Client: A lone phenylalanine sits among leucines and acidic side chains at this site on an Actinomycetes carrier domain-containing protein.

The target sequence is: MTFDRDNVVATVKDIVITEARAAVEPSAVPDDEPLAGPLLNVSSMALLGILTRIEDEFGSAVPDDLFAGRSLKTVRDLVELVSLPAEEAPK

The starting nanobody is: DVQLVESGGGLVNPGGSLRLSCAASGRTFGILAMGWFRQAPGKEREFVVAIIRGRVIKDAVSLEGRFTISRDNAKNTVYLQINSLRPEDTAVYYCASLHRPRGDTIPLTESDFYWGQGTLVTVSS

Predicted starting complex, target first:
């Protein structure tokens, strides 16, 4: 695994909070927190911004075939964009 | 400044298909992402699908494989293929482009987006 899940979660929460301009600490955001809920209040346009930041940060780990059967409603959903098996470090 | 022009909307029967086009012109260098949103009557605009640097990003509205985005790399044009149309797909479909410098961490605002005029898709019941 190239990325540790705890590091992915922390980075995703920072991106979401920043893009949504939410006044919360990352530690106060549950993994299952709704993106469009009152805590984070992510708009559909902010969601696209969040996705571009995730692609910037984790590009090679994000699968080309995103989320067959998934929705992008919670923080956990965004973390799962990156949670597929990582490429091994070069030998 | 970028101009986006959508085309391909229209009236279709349930089960039909449409292919929407969105062509970008003007200052198209620096486009990070292009994608599609839709707004049904009385509802908020919702994200459908986007391409970010050639990588396809989908939302739940396209979960059933009915919505497919593609890009003509030579023309700054994206297409939305909509298959198996249902009455609930009736909406105005908007193309959007997003401009953000690589590595920029400043949160987006409305001014970072360029929008087309929208193209109406009506699925009769």
């Amino acid at each position: 695994m190239t990325f540790d899940r705890d590091n992915v979660v922390a980075t995703v929460k920072d991106i979401v909070i920043t893009e949504a301009r939410a006044a919360v600490e990352p530690s106060a955001v549950p993994d299952d927190e709704p993106l469009a809920g009152p805590l984070l209040n992510v708009s559909s346009m902010a969601l696209l911004g969040i996705l571009t930041r995730i692609e910037d940060e984790f590009g090679s780990a994000v699968p080309d075939d995103l989320f067959a059967g998934r929705s992008l409603k919670t923080v956990r959903d965004l973390v799962e964009l990156v949670s597929l098996p990582a490429e091994e470090a070069p030998k | 400044d970028v101009q986006l022009v959508e085309s391909g909307g229209g009236l279709v029967n349930p089960g039909g298909s449409l292919r929407l086009s969105c062509a970008a012109s003007g200052r198209t260098f620096g486009i990070l992402a292009m994608g599609w949103f839709r707004q049904a009557p009385g509802k908020e605009r919702e994200f459908v699908v986007a391409i970010i640097r050639g990588r396809v990003i989908k939302d739940a509205v396209s979960l059933e494989g009915r919505f497919t985005i593609s890009r003509d790399n030579a023309k700054n044009t994206v297409y939305l293929q909509i298959n198996s149309l249902r009455p609930e797909d009736t909406a105005v479909y908007y193309c959007a482009s997003l401009h953000r410098p690589r590595g920029d961490t400043i949160p987006l605002t409305e001014s970072d987006f360029y929008w087309g005029q929208g193209t109406l898709v009506t699925v009769s019941s």

Consultant: Every structure and outcome here is a computer prediction, with no laboratory measurement behind it. Numbering runs sequentially along each chain, not by an antibody scheme.

Client: What comes of giving the binder histidine in place of Ile52 and glutamate in place of Asp59, both in CDR2?

Consultant: This design is predicted to bind far better and becomes the current lead. Ile52 rests on target Leu51 and Thr52; histidine meets target Leu48, Leu51 and Phe67 and hydrogen-bonds to Glu55. Binder position 59 only grazes the target either way. The pose shifts, and binder Arg53 trades a salt bridge with target Asp56 for one with Asp64. Neither edit can take sole credit.

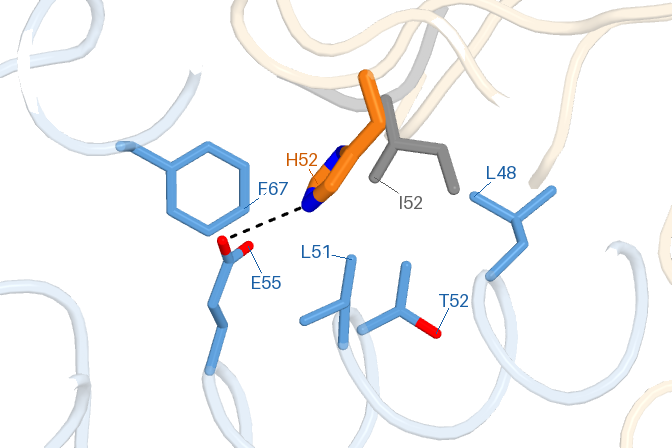
Histidine in place of Ile52 near target Leu48, Glu55 and Phe67, with the old side chain gray, the new orange and the target blue. Dashes in these pictures mark polar contacts in a single prediction; the text counts only contacts that most of the models share.

Client: And leucine in place of Pro107, in CDR3?

Consultant: It is computed to be strongly unfavorable. Proline lies against target Thr18 and Arg21, and its ring may brace the loop. The leucine design has no reliable pose to interpret.

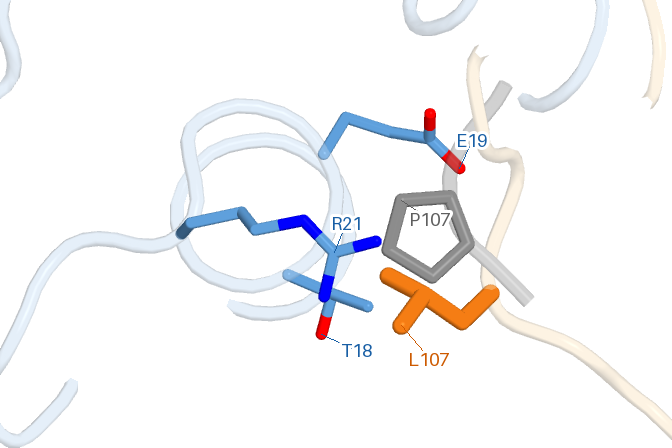
Leucine in place of Pro107, beside target Thr18, Glu19 and Arg21.

Client: What about leucine in place of Arg102, in the same loop?

Consultant: Predicted binding is far worse. Arginine forms a salt bridge with target Asp56, which leucine cannot do. In a shifted pose, leucine contacts target Thr52 and Arg53 instead, apparently a poor exchange for the charge pair.

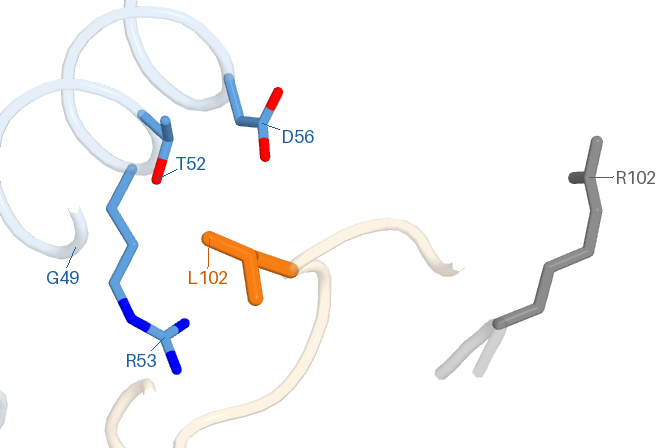
Leucine in place of Arg102, with target Thr52, Arg53 and Asp56.

Client: Suppose the binder has tryptophan in place of Arg53 and aspartate in place of Thr105?

Consultant: The pair is computed to be highly unfavorable. In CDR2, binder Arg53 makes salt bridges with target Glu55 and Asp64 and hydrogen bonds to Ser60 and the Val62 backbone. Binder Thr105, in CDR3, hardly makes contact. Losing that arginine network is a plausible cause, but the new pose is too uncertain to tell.

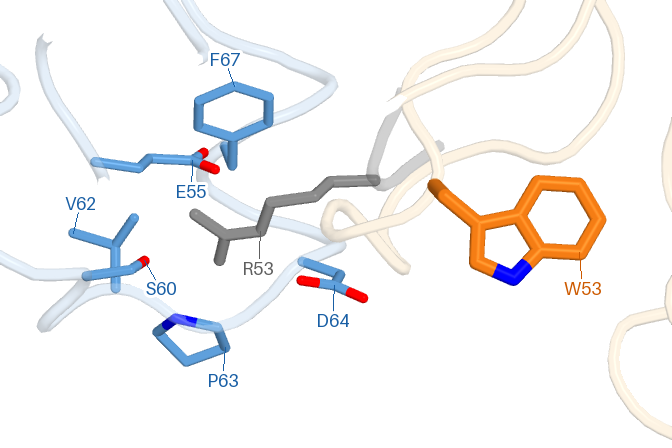
Tryptophan in place of binder Arg53, near target Glu55, Val62 and Asp64.

Client: How about glutamate in place of Arg55 and glycine in place of Ile106?

Consultant: Predicted binding is about the same, so the current lead stays. Arg55, in CDR2, hydrogen-bonds to the backbone of target Phe67 and Arg70; glutamate merely leans on Phe67. Binder position 106 stays peripheral. The contacts do not explain why losing those bonds is tolerated.

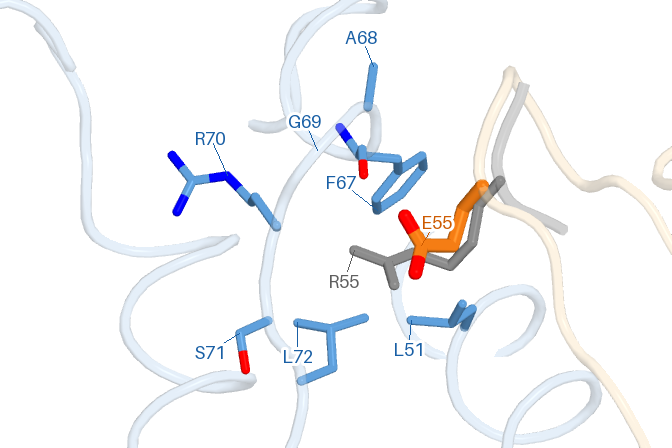
Glutamate in place of Arg55, by target Phe67, Arg70 and Leu72.

Client: What does phenylalanine in place of His52 do?

Consultant: The design is predicted to bind worse. The ring still covers target Leu48, Leu51 and Phe67 but cannot hydrogen-bond to Glu55. Binder Arg100 also loses its links to target Glu19, Gly49 and Thr52. Nonpolar contact alone seems insufficient here.

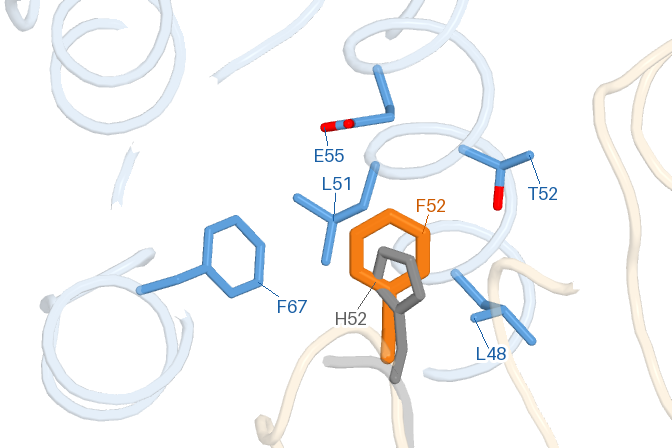
Phenylalanine in place of His52, among target Leu48, Leu51, Glu55 and Phe67.

Client: And phenylalanine in place of binder Arg53, with glutamate in place of Thr105?

Consultant: Together they are computed to be very unfavorable. Both of the arginine's salt bridges vanish, the pose moves, and phenylalanine finds no lasting partner. Glu105 gains a backbone hydrogen bond with the target's own Arg53, apparently too little to compensate.

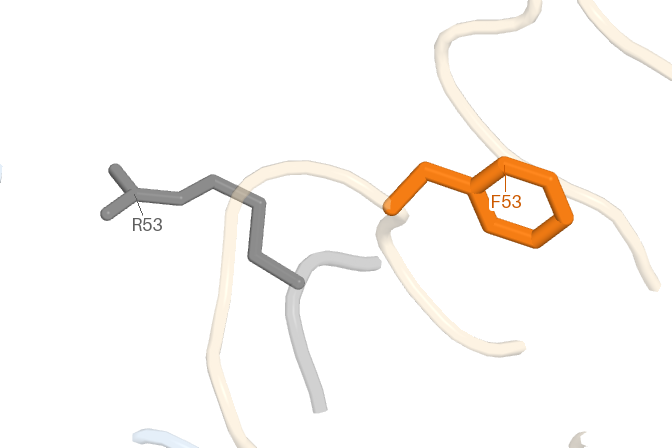
Phenylalanine in place of binder Arg53, with no target residue near enough to draw.

Client: How does arginine in place of Pro107 fare?

Consultant: It is predicted to bind far worse. No trustworthy pose shows what replaces proline's contact with target Thr18 and Arg21. Since greasy and charged replacements both suffer, proline's shape probably matters.

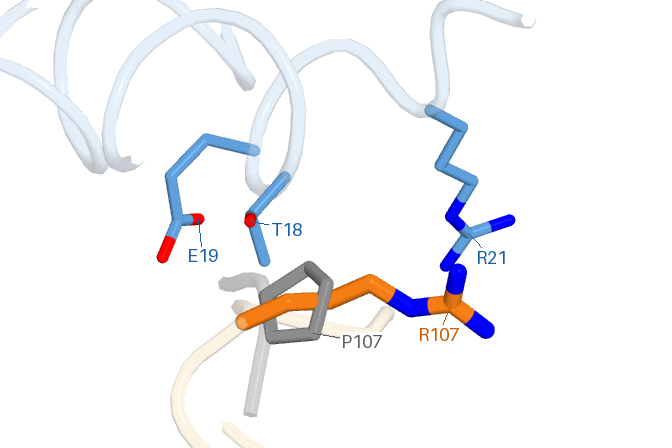
Arginine in place of Pro107, beside target Thr18, Glu19 and Arg21.

Client: What of glutamate in place of Lys58, in CDR2?

Consultant: The edit is computed to be favorable and joins the current lead. Either residue uses its backbone to hydrogen-bond with target Ser44, so direct contact does not explain the gain. The charge reversal may act indirectly: binder Arg55 adds a bond to the target Ala68 backbone, although His52 loses touch with target Leu51.

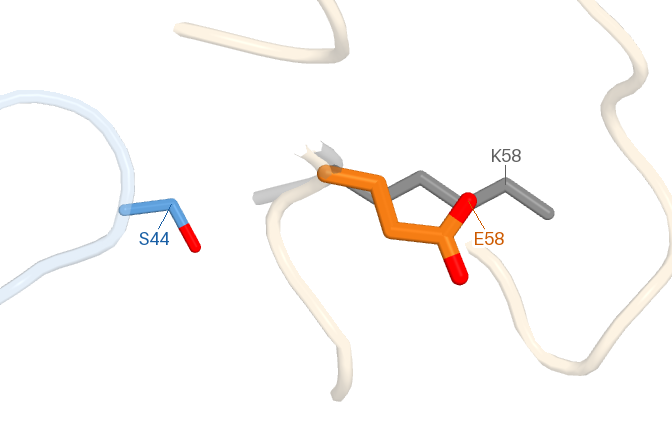
Glutamate in place of Lys58, next to target Ser44.

Client: From there, what about leucine in place of His52 and leucine in place of Arg55?

Consultant: That design is predicted to bind worse. Leu52 sits on target Leu48, Leu51 and Thr52 without the Glu55 hydrogen bond. Leu55 still touches target Phe67 but gives up arginine's bonds to the target backbone. Either polar loss could contribute.

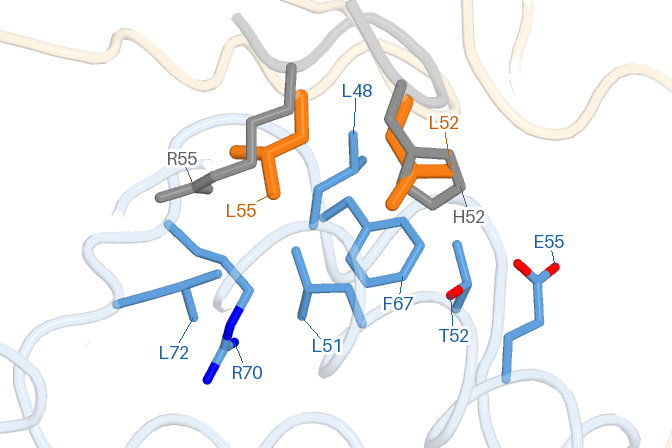
Leucines in place of His52 and Arg55, with target Leu48, Glu55 and Phe67.

Client: And isoleucine in place of binder Arg53, alone?

Consultant: Predicted binding is far worse. The bridges to target Glu55 and Asp64 disappear, the binder repositions, and isoleucine holds no stable contact. This isolates the arginine's importance and suggests that the acidic patch needs a long, positive side chain.

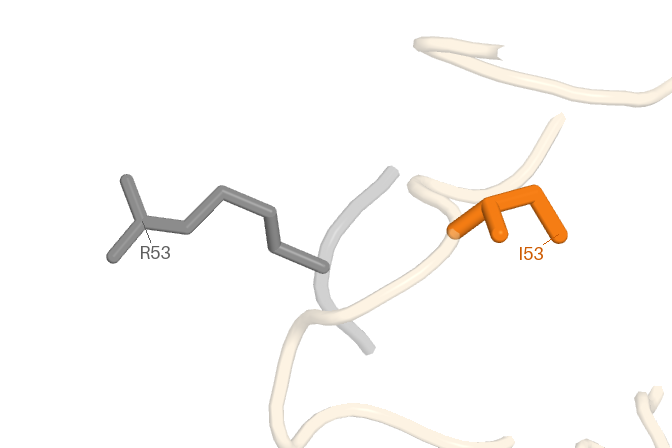
Isoleucine in place of binder Arg53, with no target residue within drawing range.

Client: What happens with histidine in place of Arg55 and glutamate in place of Gly103?

Consultant: The combination is computed to be strongly unfavorable. His55 touches target Phe67 and Leu72 but lacks arginine's hydrogen bonds. In CDR3, the Gly103 backbone bonds to target Asp56, whereas Glu103 only brushes target Arg53. An acid near Asp56 may be repelled, though the edits cannot be separated.

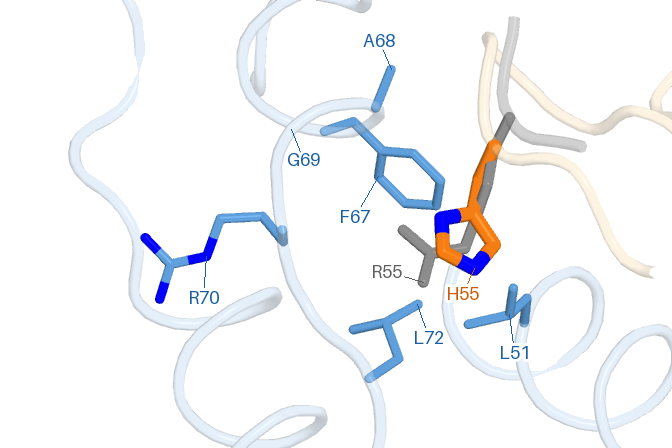
Histidine in place of Arg55, near target Phe67, Ala68 and Leu72.

Client: What about isoleucine in place of His52, restoring the starting residue?

Consultant: The reversion is predicted to bind worse. Isoleucine contacts target Leu48, Leu51, Thr52 and Phe67 but offers Glu55 no hydrogen bond. Histidine probably suits this boundary between greasy and acidic surface by serving both.

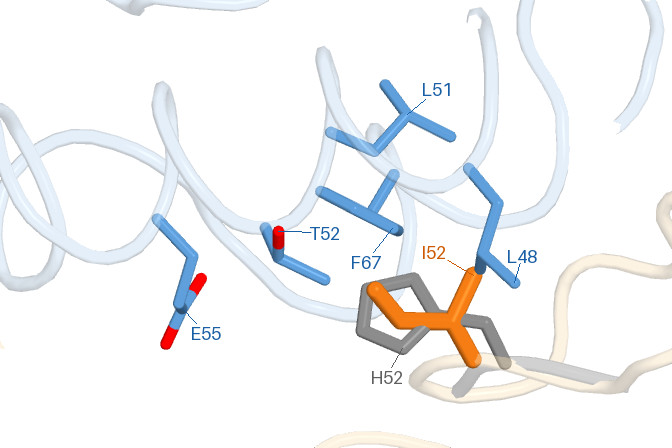
Isoleucine in place of His52, among target Leu48, Thr52, Glu55 and Phe67.

Client: And lysine in place of Arg55, with histidine in place of Phe113?

Consultant: These edits are computed to be unfavorable. Lysine keeps the bond to the target Arg70 backbone but not those to Phe67 and Ala68. In CDR3, Phe113 presses against target Met45, which the smaller, more polar histidine scarcely reaches. Binder Arg102 also loses its bridge to target Asp56.

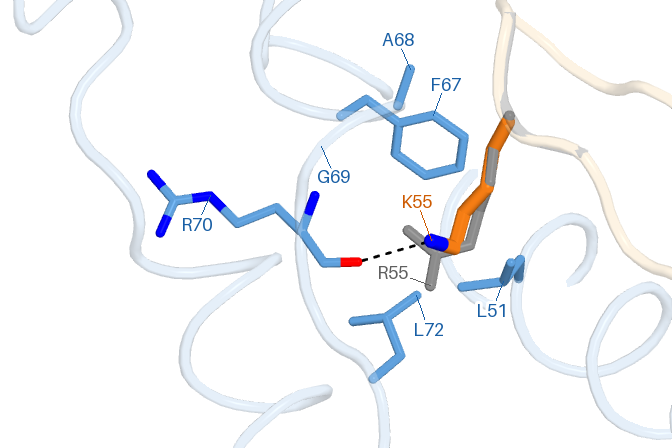
Lysine in place of Arg55, by target Phe67, Ala68 and Arg70.

Client: How about glutamine in place of binder Arg53 and lysine in place of Ile106?

Consultant: This design is predicted to bind worse. Neutral glutamine hydrogen-bonds to target Glu55 but cannot reproduce the salt bridges to Glu55 and Asp64. Binder position 106 only skims target Glu19 either way, so the missing arginine is the likelier cause.

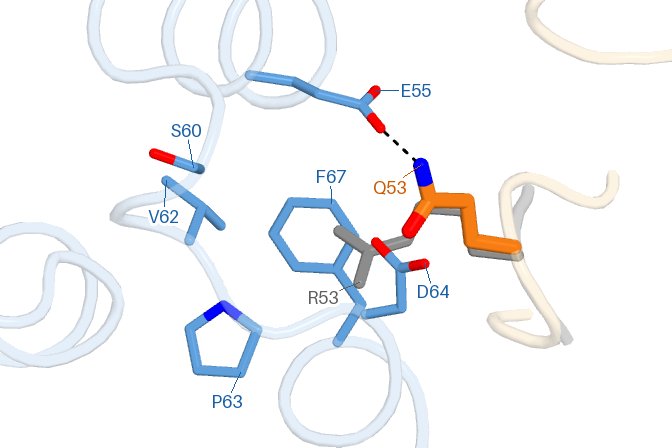
Glutamine in place of binder Arg53, near target Glu55, Val62 and Asp64.

Client: What follows from tyrosine in place of His52 and tryptophan in place of Arg55?

Consultant: The computed effect is unfavorable. Tyrosine preserves the hydrogen bond to target Glu55 but leaves Phe67, while tryptophan touches only target Leu72. Keeping the Glu55 bond is apparently not enough when both positions let go of Phe67.

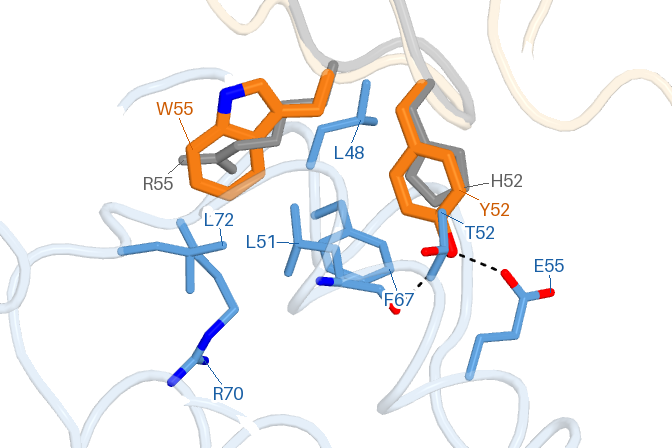
Tyrosine in place of His52 and tryptophan in place of Arg55, with target Glu55, Phe67 and Leu72.

Client: And leucine in place of Arg55 by itself?

Consultant: It is predicted to bind worse. Leucine stays against target Phe67 but cannot bond to the backbone of Phe67, Ala68 or Arg70. Those bonds may help, yet the earlier design with glutamate here and Gly106 held level without them, so they are not the whole explanation.

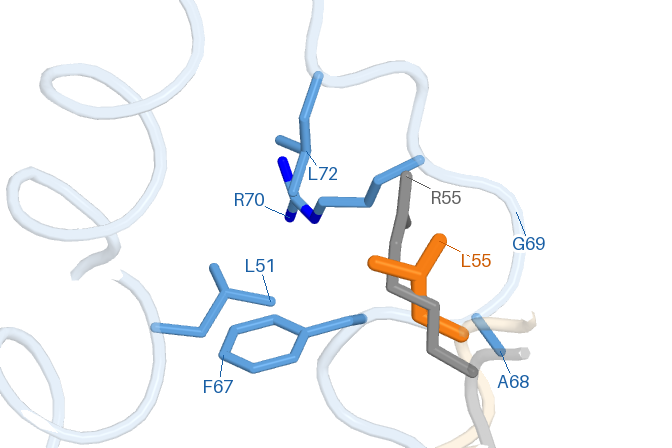
Leucine in place of Arg55, near target Phe67, Ala68 and Arg70.

Client: Which design comes out best overall?

Consultant: The one with histidine in place of Ile52, glutamate in place of Lys58 and glutamate in place of Asp59, which is predicted to bind far better than the start, with a confidently modelled interface.

Its sequence is: DVQLVESGGGLVNPGGSLRLSCAASGRTFGILAMGWFRQAPGKEREFVVAIHRGRVIEEAVSLEGRFTISRDNAKNTVYLQINSLRPEDTAVYYCASLHRPRGDTIPLTESDFYWGQGTLVTVSS

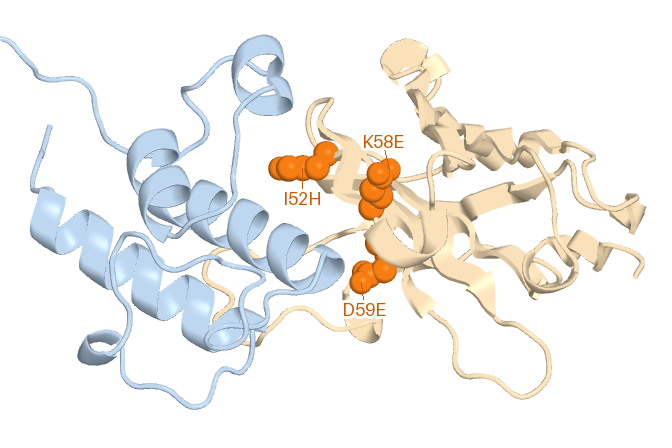
The final complex, with the target pale blue, the binder pale orange and side chains that differ from the start as orange spheres.

Client: So what does this target want from a binder?

Consultant: In CDR2, the predictions favor arginine at 53 to pair with target Glu55 and Asp64, and histidine at 52 to cover target Leu48 and Phe67 while bonding to Glu55. Arginine at 55 suits the target backbone around Phe67, though less strictly, and glutamate is preferred to lysine at 58 for unclear reasons.

In CDR3, they favor Pro107 against target Thr18 and Arg21, and Arg102 opposite target Asp56. Gly103 and Phe113 look worth keeping, though the evidence comes only from paired edits. Binder Phe37, Phe47, Leu98 and Leu108 cover the greasy patch at target Met45 and Leu48, but no edit tests them.

Above all, the predictions favor keeping that proline and avoiding purely hydrophobic replacements for the side chains that meet the target's acids.